The target was a phage portal protein from unclassified Caudoviricetes.

Target sequence: MGFFDQFAVDGKKVDGSEENSSVPVASIIPGGTKAVAMIEEVKWDEYQGDRKVKVRWKLASGGFAKRVVFQSIKIFDKDENKAFRAANVLRRLFMLTGAPIPDSEPTDADFAQMVGKMAGISIEIWEMEGKEGNWISEIQPSKGFETVDGEEMPKGNTQPQQGSQQALGGDDDW

Starting minibinder sequence: QSVYEQLMELSRRFSDADTEKEKIELARQMKELYKQDPEAFEAFIYALHEIDQDNFLDIVRVWKQV

Here is the predicted structure of the unmutated complex.
């Protein structure tokens, strides 16, 4: 009986392996997940001159409560149809949160009024060459929003996800 | 010019493309670069998802066709 035996958890021994030393990487949230979520932060984010609004959502319902998912809203897209849809998403975010809609370009202070507000969010998966991530496909009012836990897919048998098609008109099955 | 930089340039041209046919051709070129340097491709897809999510998702859609 050794000093480390007292720290065994869930039938796992303290064996010094790298596997047992590592913090588990959070798995992807299954596609089709719908949850009530709270806004923790909204701000402008910039990379190489491209500006977007970045929203930090914390899930508040369902099997993935407390998980964080980010939303990216690029209203200054050079593709006018993408910019139109992004501007509509941002205006919808103001409407859903009840934050005052400013007369000019929103500031981070305008966005701060959204913090702590709730909405229903729909979460999907993108997949490319065995890599995957989450994105938010829809935001809705939180009142009466039905929580749905998406179905986990077996490793290595991922179905390709039909995403929204925003670049050309008539291709929007995201 | 690195494979990563070539992929980023192709993604910008993809965003500017006016037709599905142009997008398909650009995606084919991206697939050739993926074959050439899979590690650069991985860095590219996570970076583009963060930088320009809408363009990235559109590339994902077309990728399934080529």
């Amino acid at each position: 009986m050794g000093f480390f035996d007292q720290f065994a958890v869930d039938g796992k021994k303290v064996d010094g392996s790298e596997e047992n030393s590592s913090v588990p990487v959070a798995s992807i949230i299954p596609g089709g997940t719908k949850a009530v979520a709270m806004i923790e932060e909204v701000k402008w984010d910039e990379y190489q001159g491209d500006r977007k609004v970045k929203v930090r959502w914390k899930l508040a319902s369902g099997g993935f409560a407390k998980r964080v998912v980010f939303q990216s809203i690029k209203i200054f897209d050079k593709d006018e149809n993408k910019a139109f849809r992004a501007a509509n998403v941002l205006r919808r975010l103001f409407m859903l949160t009840g934050a005052p809609i400013p007369d000019s370009e929103p500031t981070d202070a305008d966005f701060a009024q959204m913090v702590g507000k709730m909405a229903g969010i729909s979460i999907e998966i993108w997949e490319m060459e065995g890599k995957e991530g989450n994105w938010i496909s829809e935001i809705q009012p939180s009142k009466g929003f039905e929580t749905v836990d998406g179905e986990e897919m077996p490793k290595g048998n991922t179905q390709p996800q039909q995403g929204s098609q925003q670049a050309l008109g008539g291709d929007d099955d995201w | 010019q690195s494979v990563y930089e070539q992929l980023m340039e192709l993604s910008r041209r993809f965003s500017d493309a006016d037709t599905e046919k142009e997008k398909i051709e650009l995606a084919r070129q991206m697939k050739e670069l993926y074959k050439q340097d899979p590690e650069a491709f991985e860095a590219f897809i996570y970076a583009l998802h963060e930088i320009d999510q809408d363009n990235f998702l559109d590339i994902v859609r077309v990728w399934k066709q080529v």

All structures and binding effects described here were predicted by computation, not observed in experiments.

The starting design served as the reference, the best design so far, on which each variant was built and judged. N55Y replaced an asparagine in binder helix 4 that had no steady target contact. Predicted affinity decreased sharply. The variant could not be placed on the target with confidence, so no contacts were available to explain the loss.

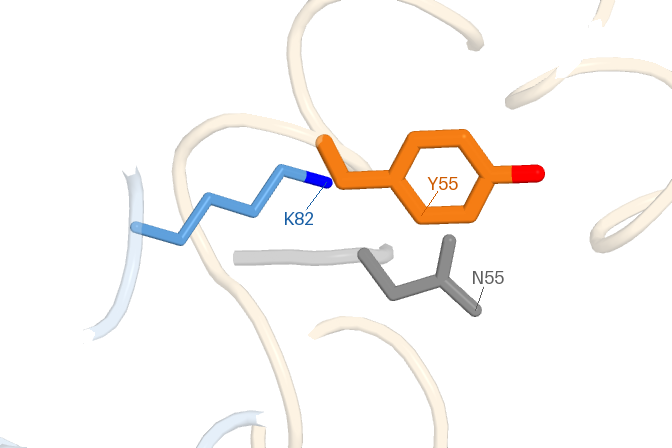
N55Y near target K82, with the old side chain in gray, the new one in orange and target residues in blue. These views use one predicted model apiece and draw its polar contacts as dashes; only those that persist from model to model count as bonds in the text.

D58E lengthened a helix 4 aspartate that only grazed target K82. Predicted affinity was essentially unchanged, and the reference was kept. E58 formed no lasting contact, suggesting that the marginal one it replaced had contributed little.

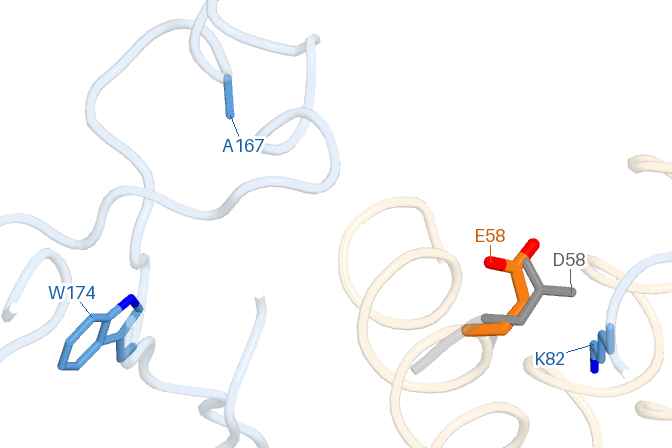
D58E with target K82, A167 and W174.

D52N removed the charge from a residue in the loop between binder helices 3 and 4, where it formed a salt bridge with target K74. This decreased predicted affinity. N52 lay against target Y47 instead, which probably did not compensate for the lost charge pair.

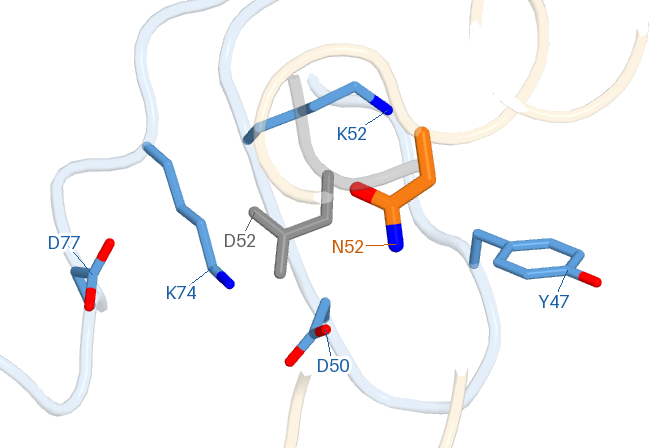
D52N with target Y47, D50, K52, K74 and D77.

N55D placed an acid at the helix 4 position where asparagine had made no steady contact. A decrease in predicted affinity followed. D55 formed salt bridges with target K74 and K82 but sat close to target D77, the binder shifted, and its Q53 left target S72. Repulsion and displacement may have outweighed the new salt bridges.

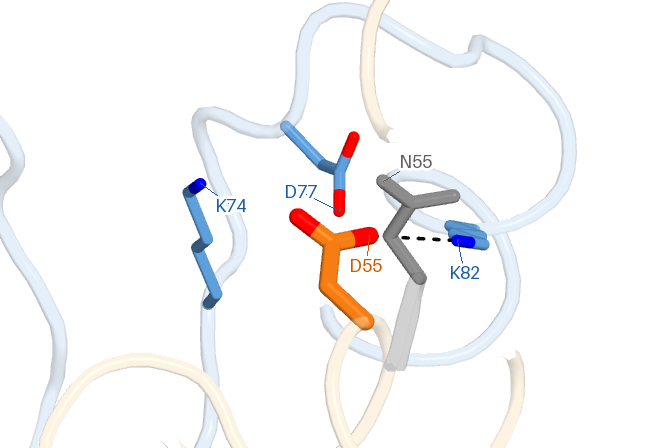
N55D with target K74, D77 and K82.

Y46R replaced a helix 3 tyrosine that packed against target W126 and K131. Predicted affinity decreased. R46 found no stable partner, and binder Q53 lost its contact with target S72. The flat ring was probably a better match than a flexible, charged side chain for the tryptophan and the hydrocarbon portion of the lysine.

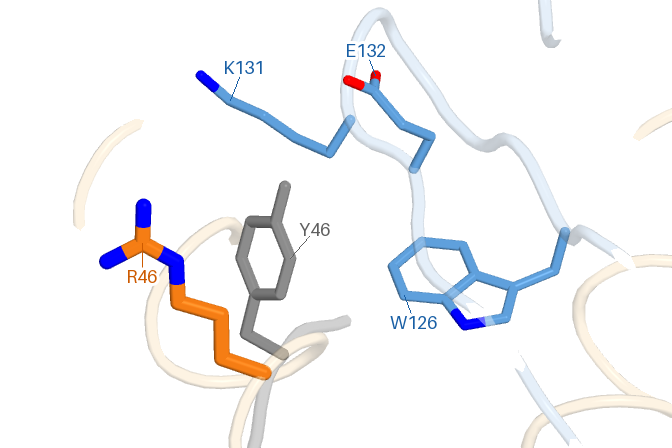
Y46R with target W126, K131 and E132.

Q53F/D58E altered two helix 4 residues, the glutamine resting on target S72 and the aspartate at the margin of target K82. Together they decreased predicted affinity. F53 packed against target W135, while E58 had no steady contact. In a shifted pose, binder I45 and F56 reached target M128, but binder Y46 left target W126, and the salt bridges from binder D16 and E50 to target K78 and K54 broke. Because D58E alone had been neutral, Q53F was the likelier cause.

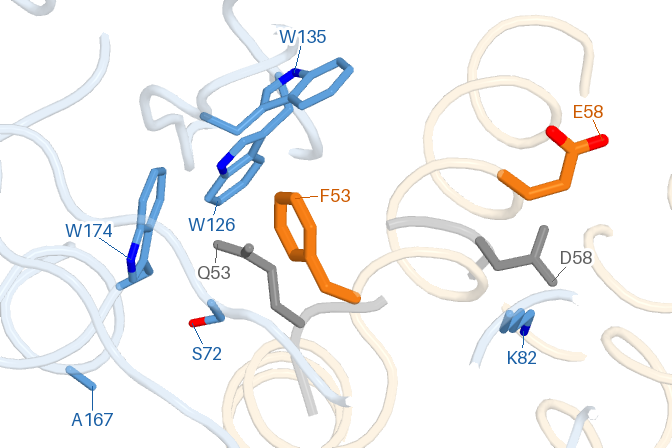
Q53F/D58E with target S72, K82, W126 and W135.

D54T neutralized a helix 4 aspartate lying near the like charge of target D77. Predicted affinity stayed about the same, and the substitution was not retained. The pose moved, leaving T54 in only faint contact with target S72, K74 and D77. Relieving the apparent repulsion brought no evident net benefit.

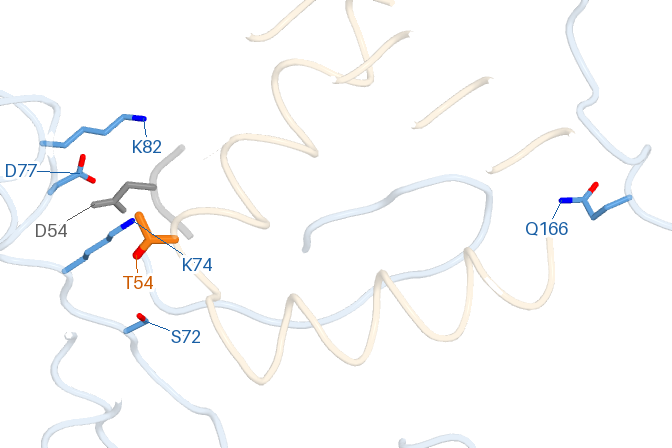
D54T with target S72, K74, D77 and K82.

F44W/E50D changed two residues in helix 3, a phenylalanine without steady target contact and a glutamate salt-bridged to target K54. Predicted affinity increased, and this variant became the reference. W44 packed against target M128, while binder D50 kept the salt bridge and added a backbone hydrogen bond to target K52. Binder I45 and F56 also gained contact with M128, and binder F41 with target E129. Fuller enclosure of the methionine and the added hydrogen bond were both plausible contributors, but neither substitution was tested alone.

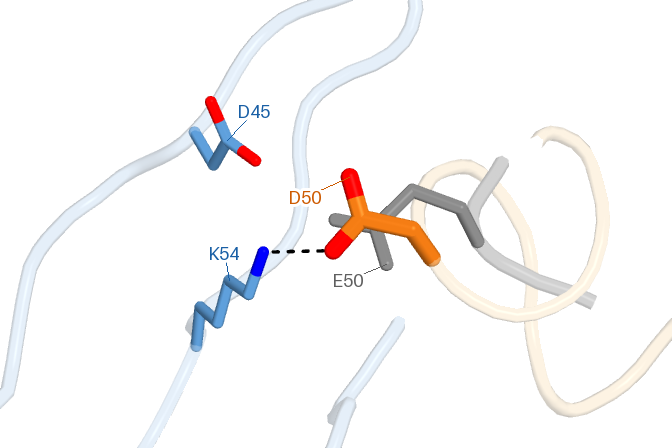
E50D, one of the two substitutions, with target D45 and K54.

D58R reversed the charge of a helix 4 residue that, in the new reference, packed against target K82 and formed a salt bridge with it. The reversal decreased predicted affinity. R58 touched target K82 and W174 and hydrogen-bonded to the W174 backbone, but lay near the positive charges of target K82 and R85. The pose shifted, and binder Q53 lost a hydrogen bond to the backbone of target S72. Exchanging attraction for repulsion was the likely cost, consistent with the earlier tolerance of glutamate.

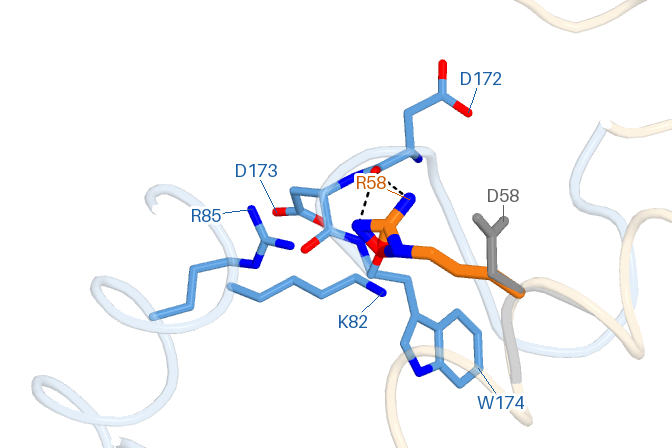
D58R with target K82, R85 and W174, the old binder superimposed on the new pose.

Y46E/D50S replaced the helix 3 tyrosine lying on target W126 and K131, along with the aspartate that engaged target K52 and K54. There was a large decrease in predicted affinity. E46 formed a salt bridge with K131 but lacked the ring's packing, and S50 made only a backbone hydrogen bond to K54. Binder D58 also stopped packing against target K82. The losses at both substituted positions may have mattered, although their shares could not be separated.

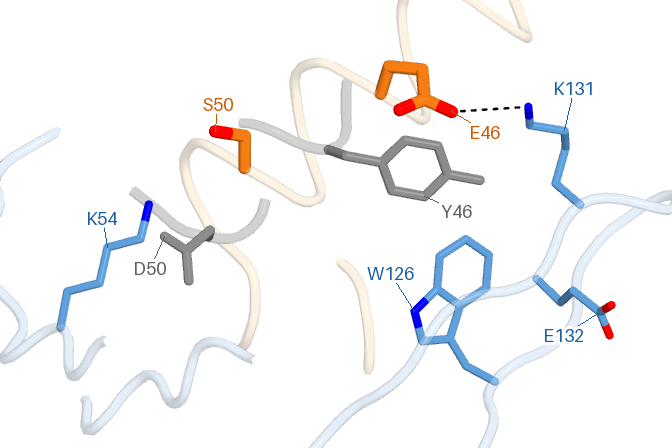
Y46E/D50S with target K54, W126, K131 and E132.

Y46N put a small, neutral amide in place of the ring that rested on target W126 and K131. Predicted affinity decreased with this variant. N46 made no steady contact, and the binder moved, losing the Q53 hydrogen bond to target S72 and the D58 packing on target K82. Since asparagine is uncharged, the result pointed to lost aromatic packing as the problem shared by the substitutions here.

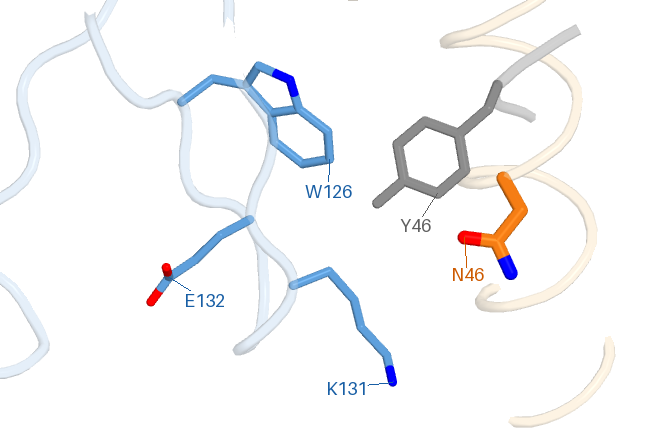
Y46N with target W126, K131 and E132.

M8L exchanged a helix 1 methionine, which packed against target Y47, for a branched side chain. The outcome was a decrease in predicted affinity. L8 only brushed target Y47 and Q48, the pose shifted, and binder D58 no longer packed against target K82. Methionine's longer, more flexible chain probably reached the tyrosine more easily.

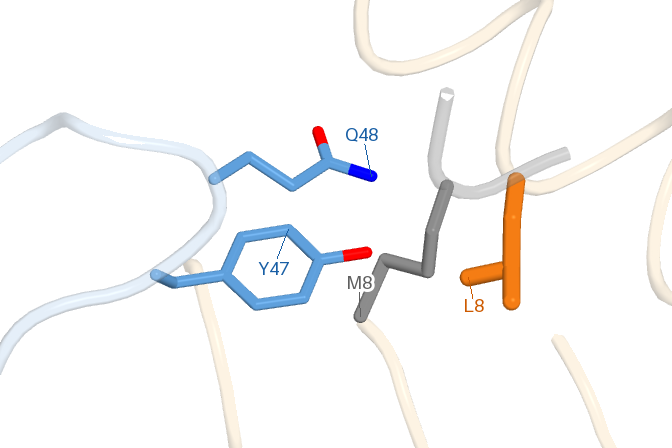
M8L with target Y47 and Q48.

W63Y substituted a smaller aromatic for the helix 4 tryptophan that packed against target M128 and E129 and hydrogen-bonded to E129. Predicted affinity increased, making this variant the reference. Y63 preserved all of these interactions, while binder Q53 lost its hydrogen bond to target S72 and binder F56 lost contact with M128. Tyrosine appeared sufficient for the site, but the contacts did not explain the gain.

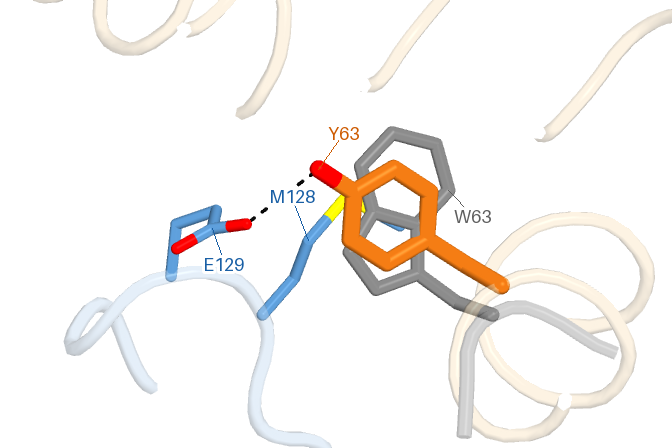
W63Y with target M128 and E129.

V60L enlarged a helix 4 valine in contact with target M128. It decreased predicted affinity. L60 reached target W126 as well as M128, and binder F56 regained M128, but binder D52 came close to the like charge of target D50. Crowding or this repulsion may have offset the added packing.

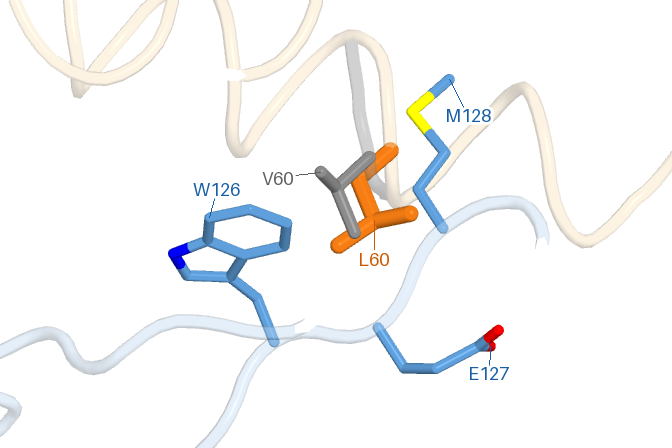
V60L with target W126, E127 and M128.

Y46K introduced a lysine where the helix 3 tyrosine met target W126 and K131. Relative to the reference, predicted affinity decreased. The binder settled differently, with K46 making only a glancing contact with target L168. As with the other replacements at this position, the missing ring was the probable cause.

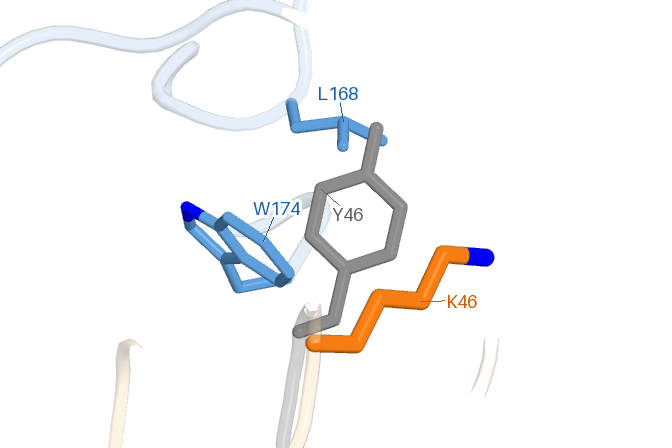
Y46K with target L168 and W174, the old binder superimposed on the new pose.

F56Y added a hydroxyl to the helix 4 phenylalanine packed against target W126. Predicted affinity decreased, although Y56 kept that contact and also touched target M128. The contacts offered no clear explanation, but placing a polar group in a nonpolar patch without a hydrogen-bond partner may have been costly.

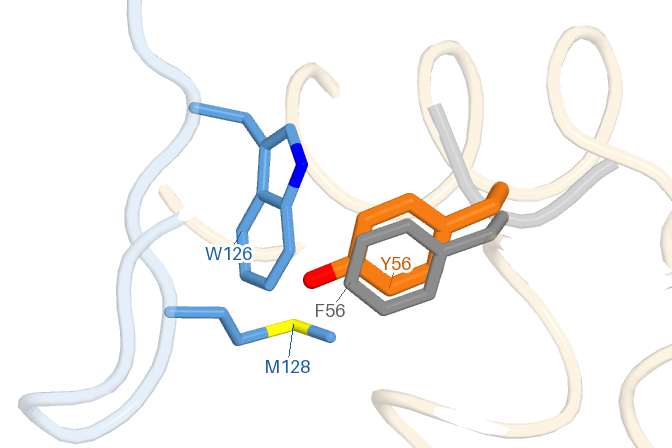
F56Y with target W126 and M128.

D52R reversed the charge of the loop aspartate, which in this reference was only just in contact with target K74. Predicted affinity decreased markedly. The pose shifted and R52, like N52 earlier, packed against target Y47. Both results suggested that a negative charge near K74 was useful, and the larger loss with arginine may have reflected its bulk or positive charge.

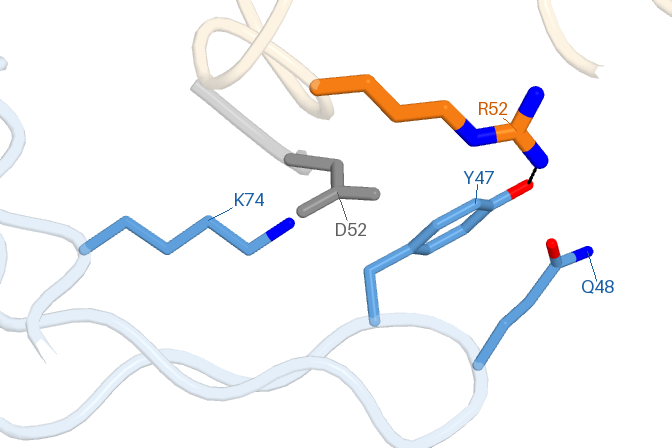
D52R with target Y47, Q48 and K74.

H49N replaced a helix 3 histidine that packed against target W126 and hydrogen-bonded to both that residue and the backbone of target N134. An increase in predicted affinity made this variant the reference. N49 retained the packing but neither hydrogen bond. The smaller side chain may have fitted more easily beside the tryptophan, though the contacts alone did not account for the improvement.

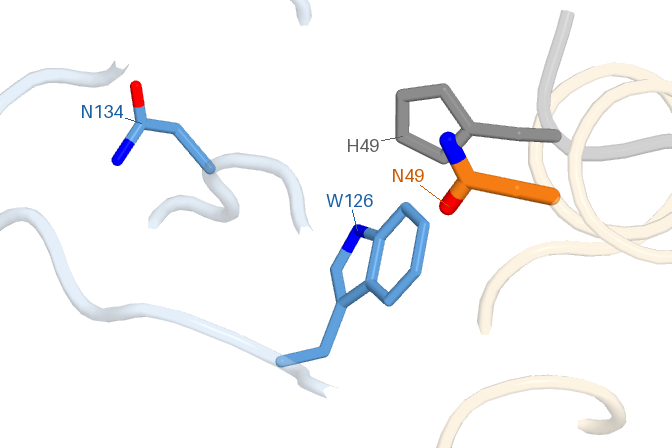
H49N with target W126 and N134.

The best design overall carried F44W/H49N/E50D/W63Y. Its interface was modelled with confidence, and its predicted affinity showed a large increase over the starting design.

Final minibinder sequence: QSVYEQLMELSRRFSDADTEKEKIELARQMKELYKQDPEAFEAWIYALNDIDQDNFLDIVRVYKQV

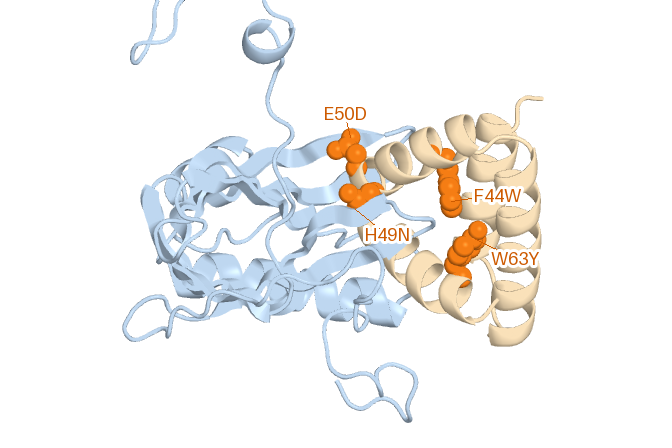
The final complex, with the target in pale blue, the binder in pale orange and side chains that differ from the start as orange spheres.

Overall, the predictions favored a binder that covered target W126, M128 and W135 with closely fitted, largely nonpolar side chains from helices 3 and 4. Binder F41, W44, I45, V60 and Y63 surrounded M128, while I45, Y46, N49, F56 and L57 lay against W126, with L57 also reaching W135. Position 46 was best served by its aromatic ring, 56 by phenylalanine and 60 by valine. The smaller asparagine and tyrosine were preferred at 49 and 63, and methionine outperformed leucine at 8, against target Y47.

Around this core, the predictions favored acidic residues facing target lysines. Binder D16, E42, D50, D52 and D58 paired with target K78, K131, K54, K74 and K82, respectively, although positions 16 and 42 were never varied. The changes to avoid were charged or small polar replacements for Y46, loss of the acid at 52, arginine at 58, tyrosine or aspartate at 55, and probably phenylalanine at 53. Added contacts did not by themselves increase predicted affinity, particularly when they came with nearby like charges or a displaced binder.